Researcher: The target is a bacterial ethanolamine utilization protein, with this sequence: MKKIMLIGRTSCGKTTLTQKLMNEEVKYKKTQAVSYKSRIIDTPGEYVENKIYYKSLLVLSADAKIIILVQSAIDGATLFPPKFSTMFPKKEVIGLVTKIDLEGADIERSKRFLLEAGATEVFTIGLNDKKGLEAIKKRLVMNES

The starting minibinder is: SEEARQARLRREARRLQREMDRILDRLERDLQNREDKRELIRVAREIIKVWQEMGDKKYDRYIRIARQLADILEEQLQ

This is the structural model for those sequences.
Amino acid sequence: MKKIMLIGRTSCGKTTLTQKLMNEEVKYKKTQAVSYKSRIIDTPGEYVENKIYYKSLLVLSADAKIIILVQSAIDGATLFPPKFSTMFPKKEVIGLVTKIDLEGADIERSKRFLLEAGATEVFTIGLNDKKGLEAIKKRLVMNES
Amino acid sequence: SEEARQARLRREARRLQREMDRILDRLERDLQNREDKRELIRVAREIIKVWQEMGDKKYDRYIRIARQLADILEEQLQ
């Protein structure tokens, strides 16, 4: 059973993505365990700068197998320090660059932020990006063999 | 005085934050410990009340985070 936790700023598109992913996760994995919502954590710098809230991310992730670090392509700064993924041992940490369709988007900068944070793969998605959403769904739903 | 009241509330918030830190240290070693999760919920709700009594908007974000923490932990315990 795959449960996912999204981490990123509230305005980076996590809510819309959560709704789309939750609909697919519920349809594919119809069990009580799948009734857990994807956790959207509004984690501005205070979570990573405050030791107590930083530790709480691990506790919040207890039931999640996949962590998605979300970075808006129009945001010139990153929420995630280098090697952020090390706080989630035994969990798969991937990256997602959102808002790639907007003016001022810098996809390569955003990918670098997520890779430096320790994401092992980085996906992209823009507005009405059906292909981008399908790639993410496929990664989250299908087991790797 | 209001100054004395605010100083008292700040001291209580710091005490509760230290208590949260100790509970989180235990949970890092045993993430599924149900008693520690219940205690963390209790402390989170207490610190929310303290921050609300302080009445300063700068704590609004921390209140939201603590509520989110408590809500998720309750779901994990069900």

Modeller: All structures and effects on binding here are predicted by a model, not measured in a laboratory.

Researcher: The first mutant combines L31N and R64L. Binder L31 rests on target L58 and V59, while R64 grazes target D42. What happens?

Modeller: It underperforms the starting design in silico. N31 contacts target A62 instead, and L64 only brushes target D42 and T43. Losing leucine's hydrophobic contacts may be the cost, though the substitutions are not separated.

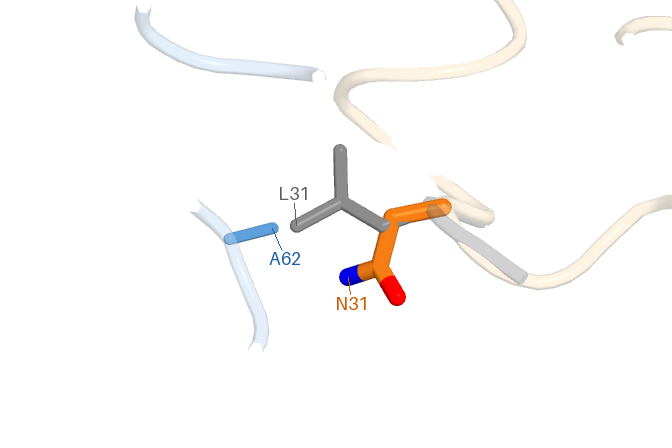
L31N near target A62, with the old binder overlaid on the new pose, the old side chain gray, the new one orange and target residues blue. Dashes in these pictures mark polar contacts in a single prediction; only those that persist from model to model count as bonds in the text.

Researcher: What about L27Y, in helix 1, where the leucine touches target V59?

Modeller: This mutant underperforms the start in silico. Y27 still meets V59, and contacts form elsewhere, but binder L24 loses target I52 and S56, and binder L31 loses V59. The bulkier ring probably unsettles its neighbours.

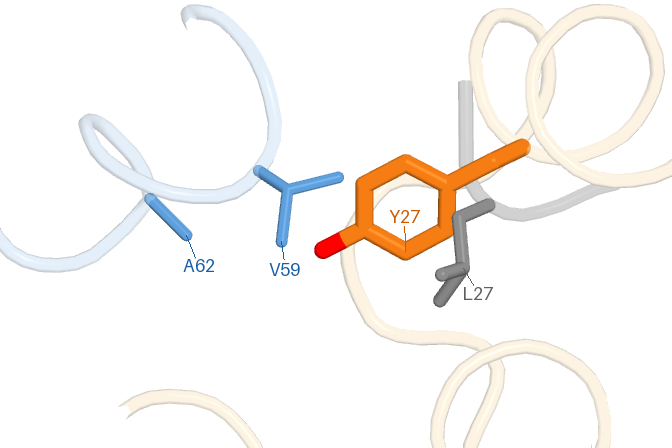
L27Y with target V59 and A62.

Researcher: Next are I65L and Q68F in helix 3. I65 lies against target Y47 and Y53; Q68 touches target I41 and hydrogen-bonds to the target backbone at I40.

Modeller: The pair outperforms the start by a wide margin in silico and becomes the current lead. L65 keeps both tyrosines, adds target P44 and E46, and hydrogen-bonds through its backbone to Y47. F68 spreads across target I41, T43, P44, Y47 and L60. Filling this largely hydrophobic patch seems to outweigh helix 1 losing contact with target I52, although neither substitution can take sole credit.

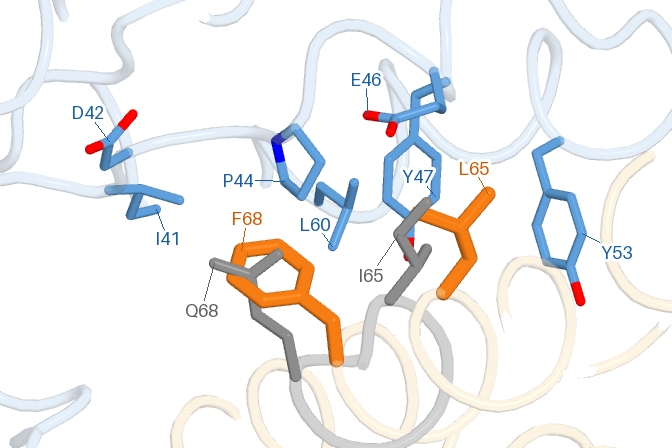
I65L and Q68F among target I41, P44, E46, Y47, Y53 and L60.

Researcher: Suppose we add D21L and I72Y. D21, in helix 1, forms a salt bridge with target K55, and I72, in helix 3, touches target L60.

Modeller: In silico, that heavily underperforms the current lead. L21 moves to target I52, giving up the salt bridge. Y72 reaches target I41 as well as L60, but binder F68 loses target T43 and binder E75 loses its pairing with target K3. Lost charge pairs or crowding could be responsible.

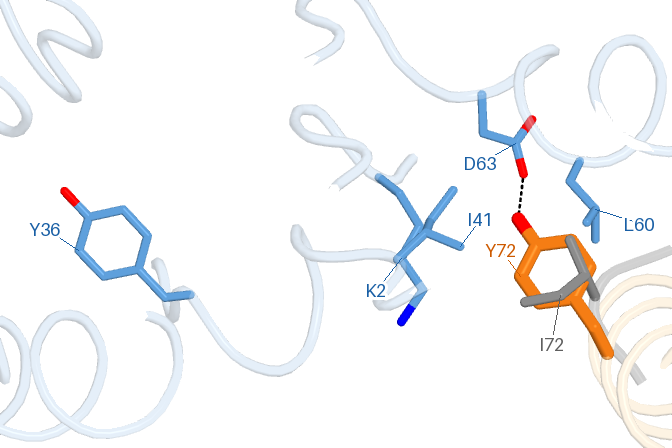
I72Y with target K2, Y36, I41, L60 and D63.

Researcher: Binder R61, in helix 3, lies against target E46. How does R61Y fare?

Modeller: It underperforms the current lead in silico. Tyrosine touches the same glutamate, so the contacts offer no clear explanation.

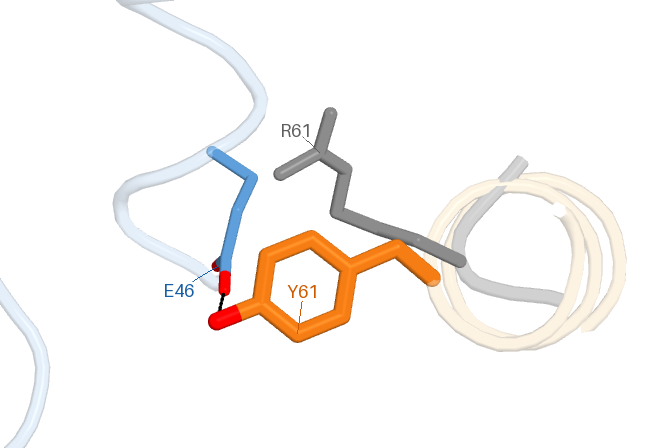
R61Y beside target E46.

Researcher: And F68H with I72V? F68 covers target I41, T43, P44, Y47 and L60, and I72 shares L60.

Modeller: The mutant is about level with the current lead in silico and is not kept. H68 retains P44, Y47 and L60, and hydrogen-bonds to Y47 and the backbone of target D42. V72 still reaches L60. Histidine's polar bonds may compensate for its reduced packing.

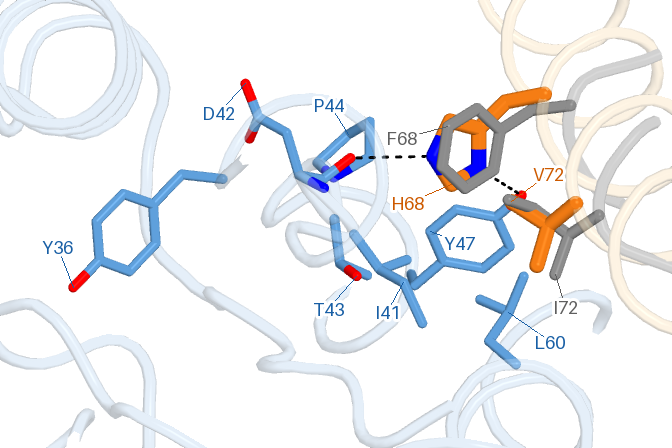
F68H and I72V with target I41, D42, T43, P44, Y47 and L60.

Researcher: What does F68I alone do on that same patch?

Modeller: Isoleucine underperforms phenylalanine in silico. Of the old contacts it keeps only target P44. Hydrophobicity alone appears insufficient: a flat ring spans Y47 and L60, while this short, branched side chain does not.

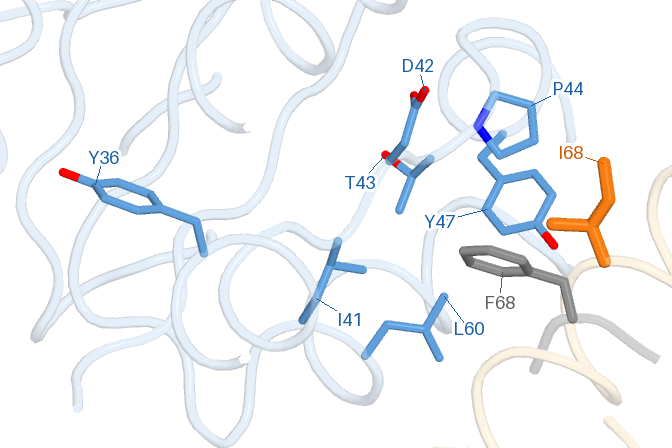
F68I with target I41, T43, P44, Y47 and L60.

Researcher: Now R61E, again replacing the arginine that touches target E46.

Modeller: This substitution outperforms the current lead in silico and is carried forward. E61 sits against E46 despite their like charges, so the local chemistry does not explain the gain. Nearby, binder Y62 gains target I52, and binder A66 meets target Y53 through packing and a backbone hydrogen bond. Helix 3 may simply seat better.

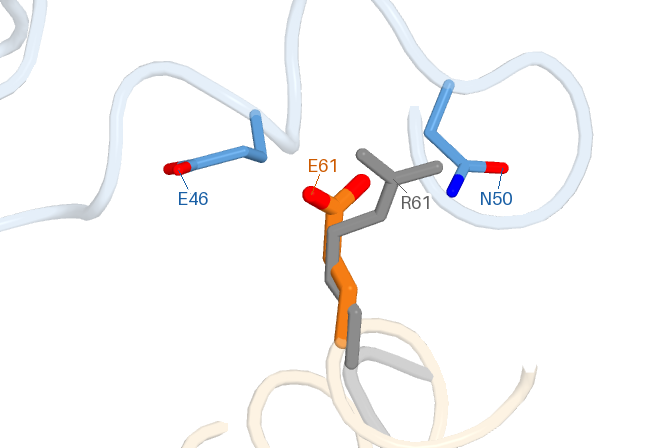
R61E near target E46 and N50.

Researcher: In helix 2, K37 makes only glancing contact with target A62. What comes of K37R?

Modeller: In silico it underperforms the current lead. R37 hydrogen-bonds to the backbone of target V59, but binder D21 loses its salt bridge to target K55, and binder Q32 its bond to the A62 backbone. The new bond apparently does not repay those losses.

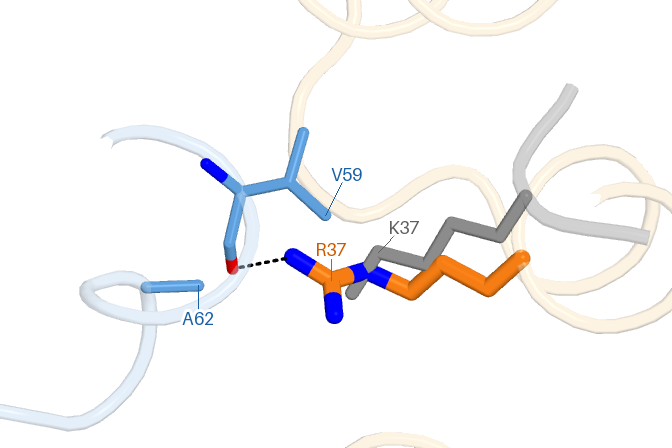
K37R with target V59 and A62.

Researcher: Take D25S with Y62W. D25 pairs with target K55. Y62 contacts target N50, I52 and Y53, with its backbone hydrogen-bonded to Y53.

Modeller: Together they underperform the current lead by a large margin in silico. The pose shifts, S25 offers K55 only a hydrogen bond, and W62 keeps only packing against Y53. A missing charge, an oversized ring or both could be to blame.

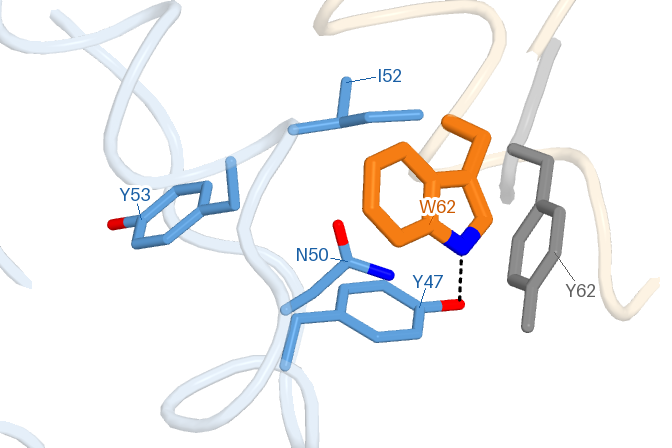
Y62W with target Y47, N50, I52 and Y53.

Researcher: What about D21N and Q76T? D21 has its salt bridge to target K55, and Q76, late in helix 3, hydrogen-bonds to the target backbone at V59 and L60.

Modeller: The mutant substantially underperforms the current lead in silico. N21 has no lasting target contact, T76 merely skims target D63, and binder A66 leaves target Y53. Asparagine lacks the charge and threonine probably lacks the reach, but their separate costs are unknown.

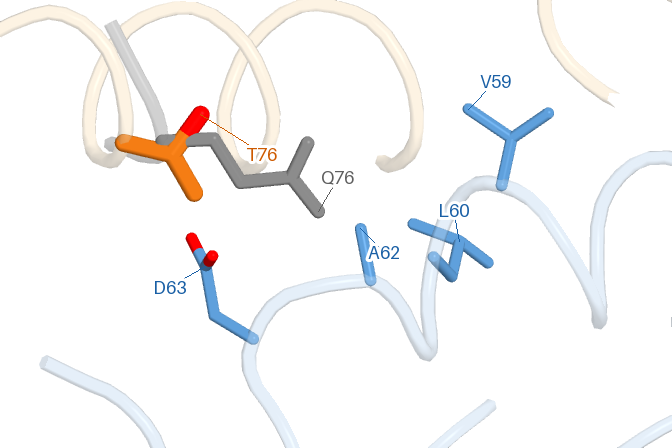
Q76T with target V59, L60, A62 and D63.

Researcher: Binder Q6, early in helix 1, has no consistent target contact. Does Q6N matter?

Modeller: It roughly matches the current lead in silico and is set aside. N6 also stays clear of the target, which likely explains the indifference.

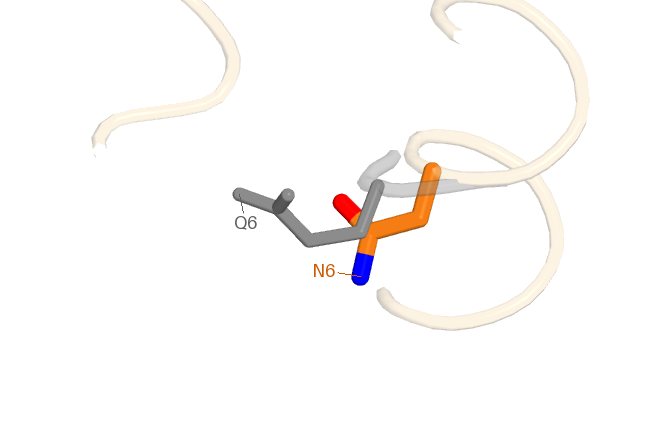
Q6N, with no target residue close enough to be drawn.

Researcher: And L24Q, where the helix 1 leucine lies across target K55, S56 and V59?

Modeller: The result is essentially a tie in silico, so the current lead stays. Q24 keeps those contacts and hydrogen-bonds to S56, while binder L31 loses V59. This partly polar spot seems to accept either side chain.

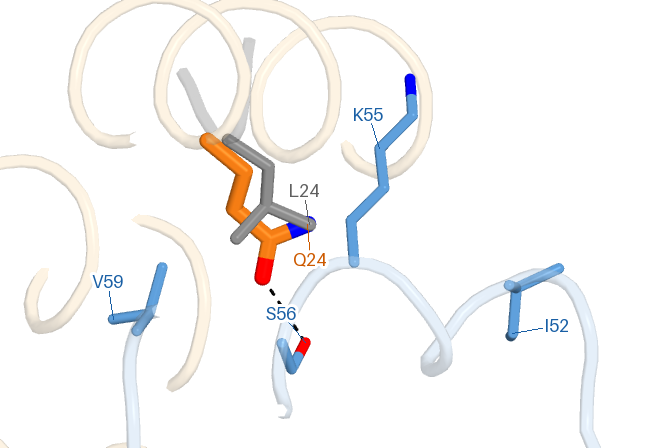
L24Q with target I52, K55, S56 and V59.

Researcher: R67, in helix 3, makes no regular contact with the target. What about R67K?

Modeller: In silico, little changes, and the current lead is retained. Lysine preserves the charge and likewise does not engage the target, so there is probably little to disturb.

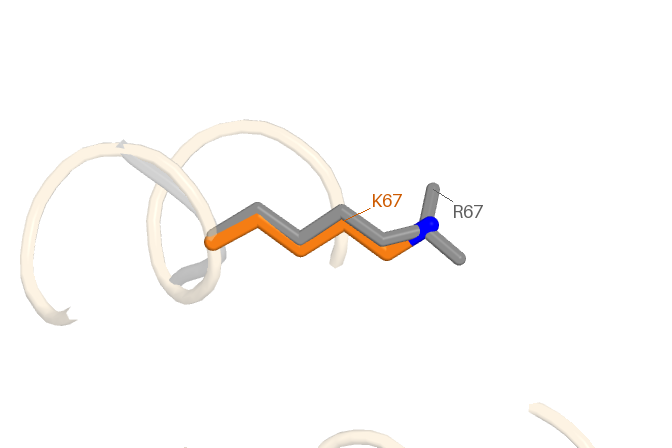
R67K, with no target residue near enough to be drawn.

Researcher: Consider E61F with R64V. In the current lead, E61 touches target E46 and R64 forms a salt bridge with it.

Modeller: That combination severely underperforms in silico. No reliable binding pose emerges, so new contacts cannot be described. Removing the salt bridge and placing hydrophobic groups beside a target carboxylate are plausible causes.

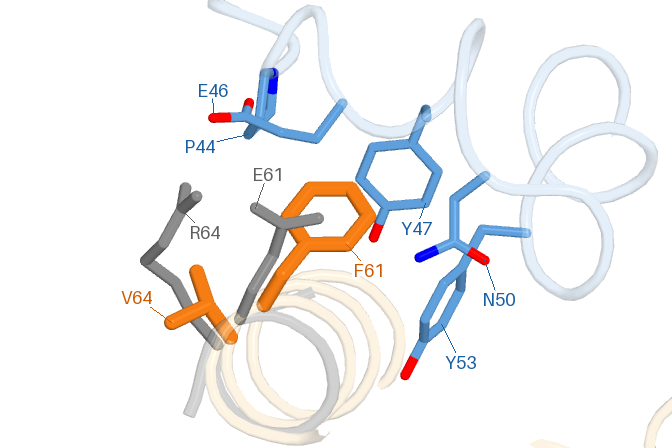
E61F and R64V laid onto the earlier design's pose, with target P44, E46, Y47, N50 and Y53.

Researcher: How about A66G with L73H, both in helix 3? A66 packs against and hydrogen-bonds to target Y53, and L73 touches target V59.

Modeller: This mutant underperforms the current lead drastically in silico, and its placement on the target is too uncertain to interpret. Glycine may loosen the helix, and histidine may suit the hydrophobic V59 poorly.

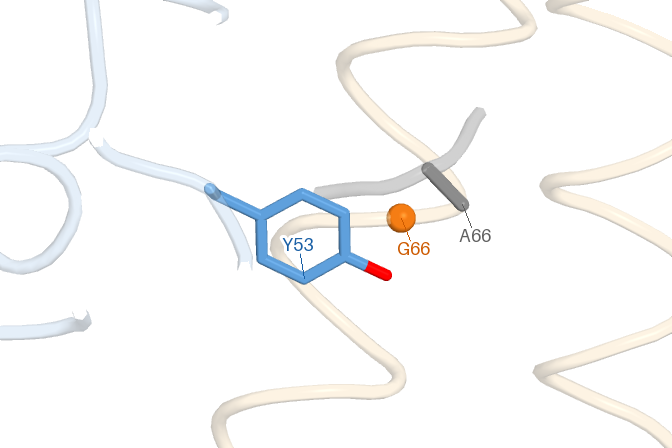
A66G beside target Y53.

Researcher: Which design is best overall?

Modeller: The one carrying R61E, I65L and Q68F. It far outperforms the start in silico, with a confidently predicted interface: SEEARQARLRREARRLQREMDRILDRLERDLQNREDKRELIRVAREIIKVWQEMGDKKYDEYIRLARFLADILEEQLQ

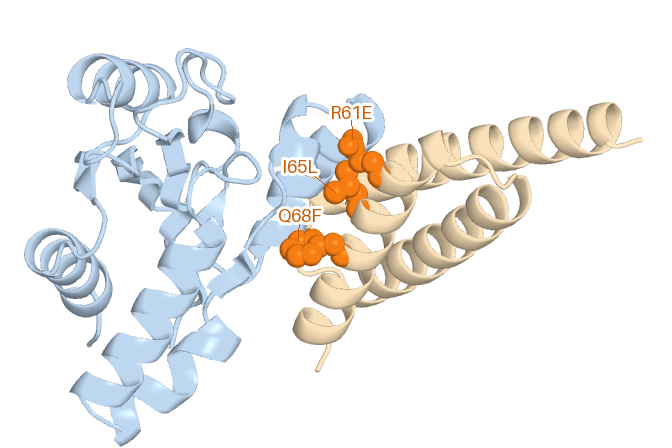
The final complex, with the target pale blue, the binder pale orange and side chains that differ from the start as orange spheres.

Researcher: What does this target want from a binder?

Modeller: The predictions favor a closely fitted helix 3 over target P44, Y47, Y53 and L60, with leucine at binder position 65 and a flat ring at 68, supported by Y62, A66, L69 and I72. They also favor leucines at binder 27, 31 and 73 around target V59, though only position 27 is varied alone.

Around that core, the preferred design has aspartates at binder 21 and 25 for target K55, R64 for target E46, and Q76 reaching the target backbone; the evidence for these comes mainly from paired substitutions. Glutamate does best at binder 61, for uncertain reasons, while positions 6, 24 and 67 tolerate the changes tried.

The predictions argue against tyrosine at binder 27 or 61, isoleucine at 68 and arginine at 37. More tentatively, they discourage larger rings at 62 and 72, glycine at 66, and giving up the salt bridges.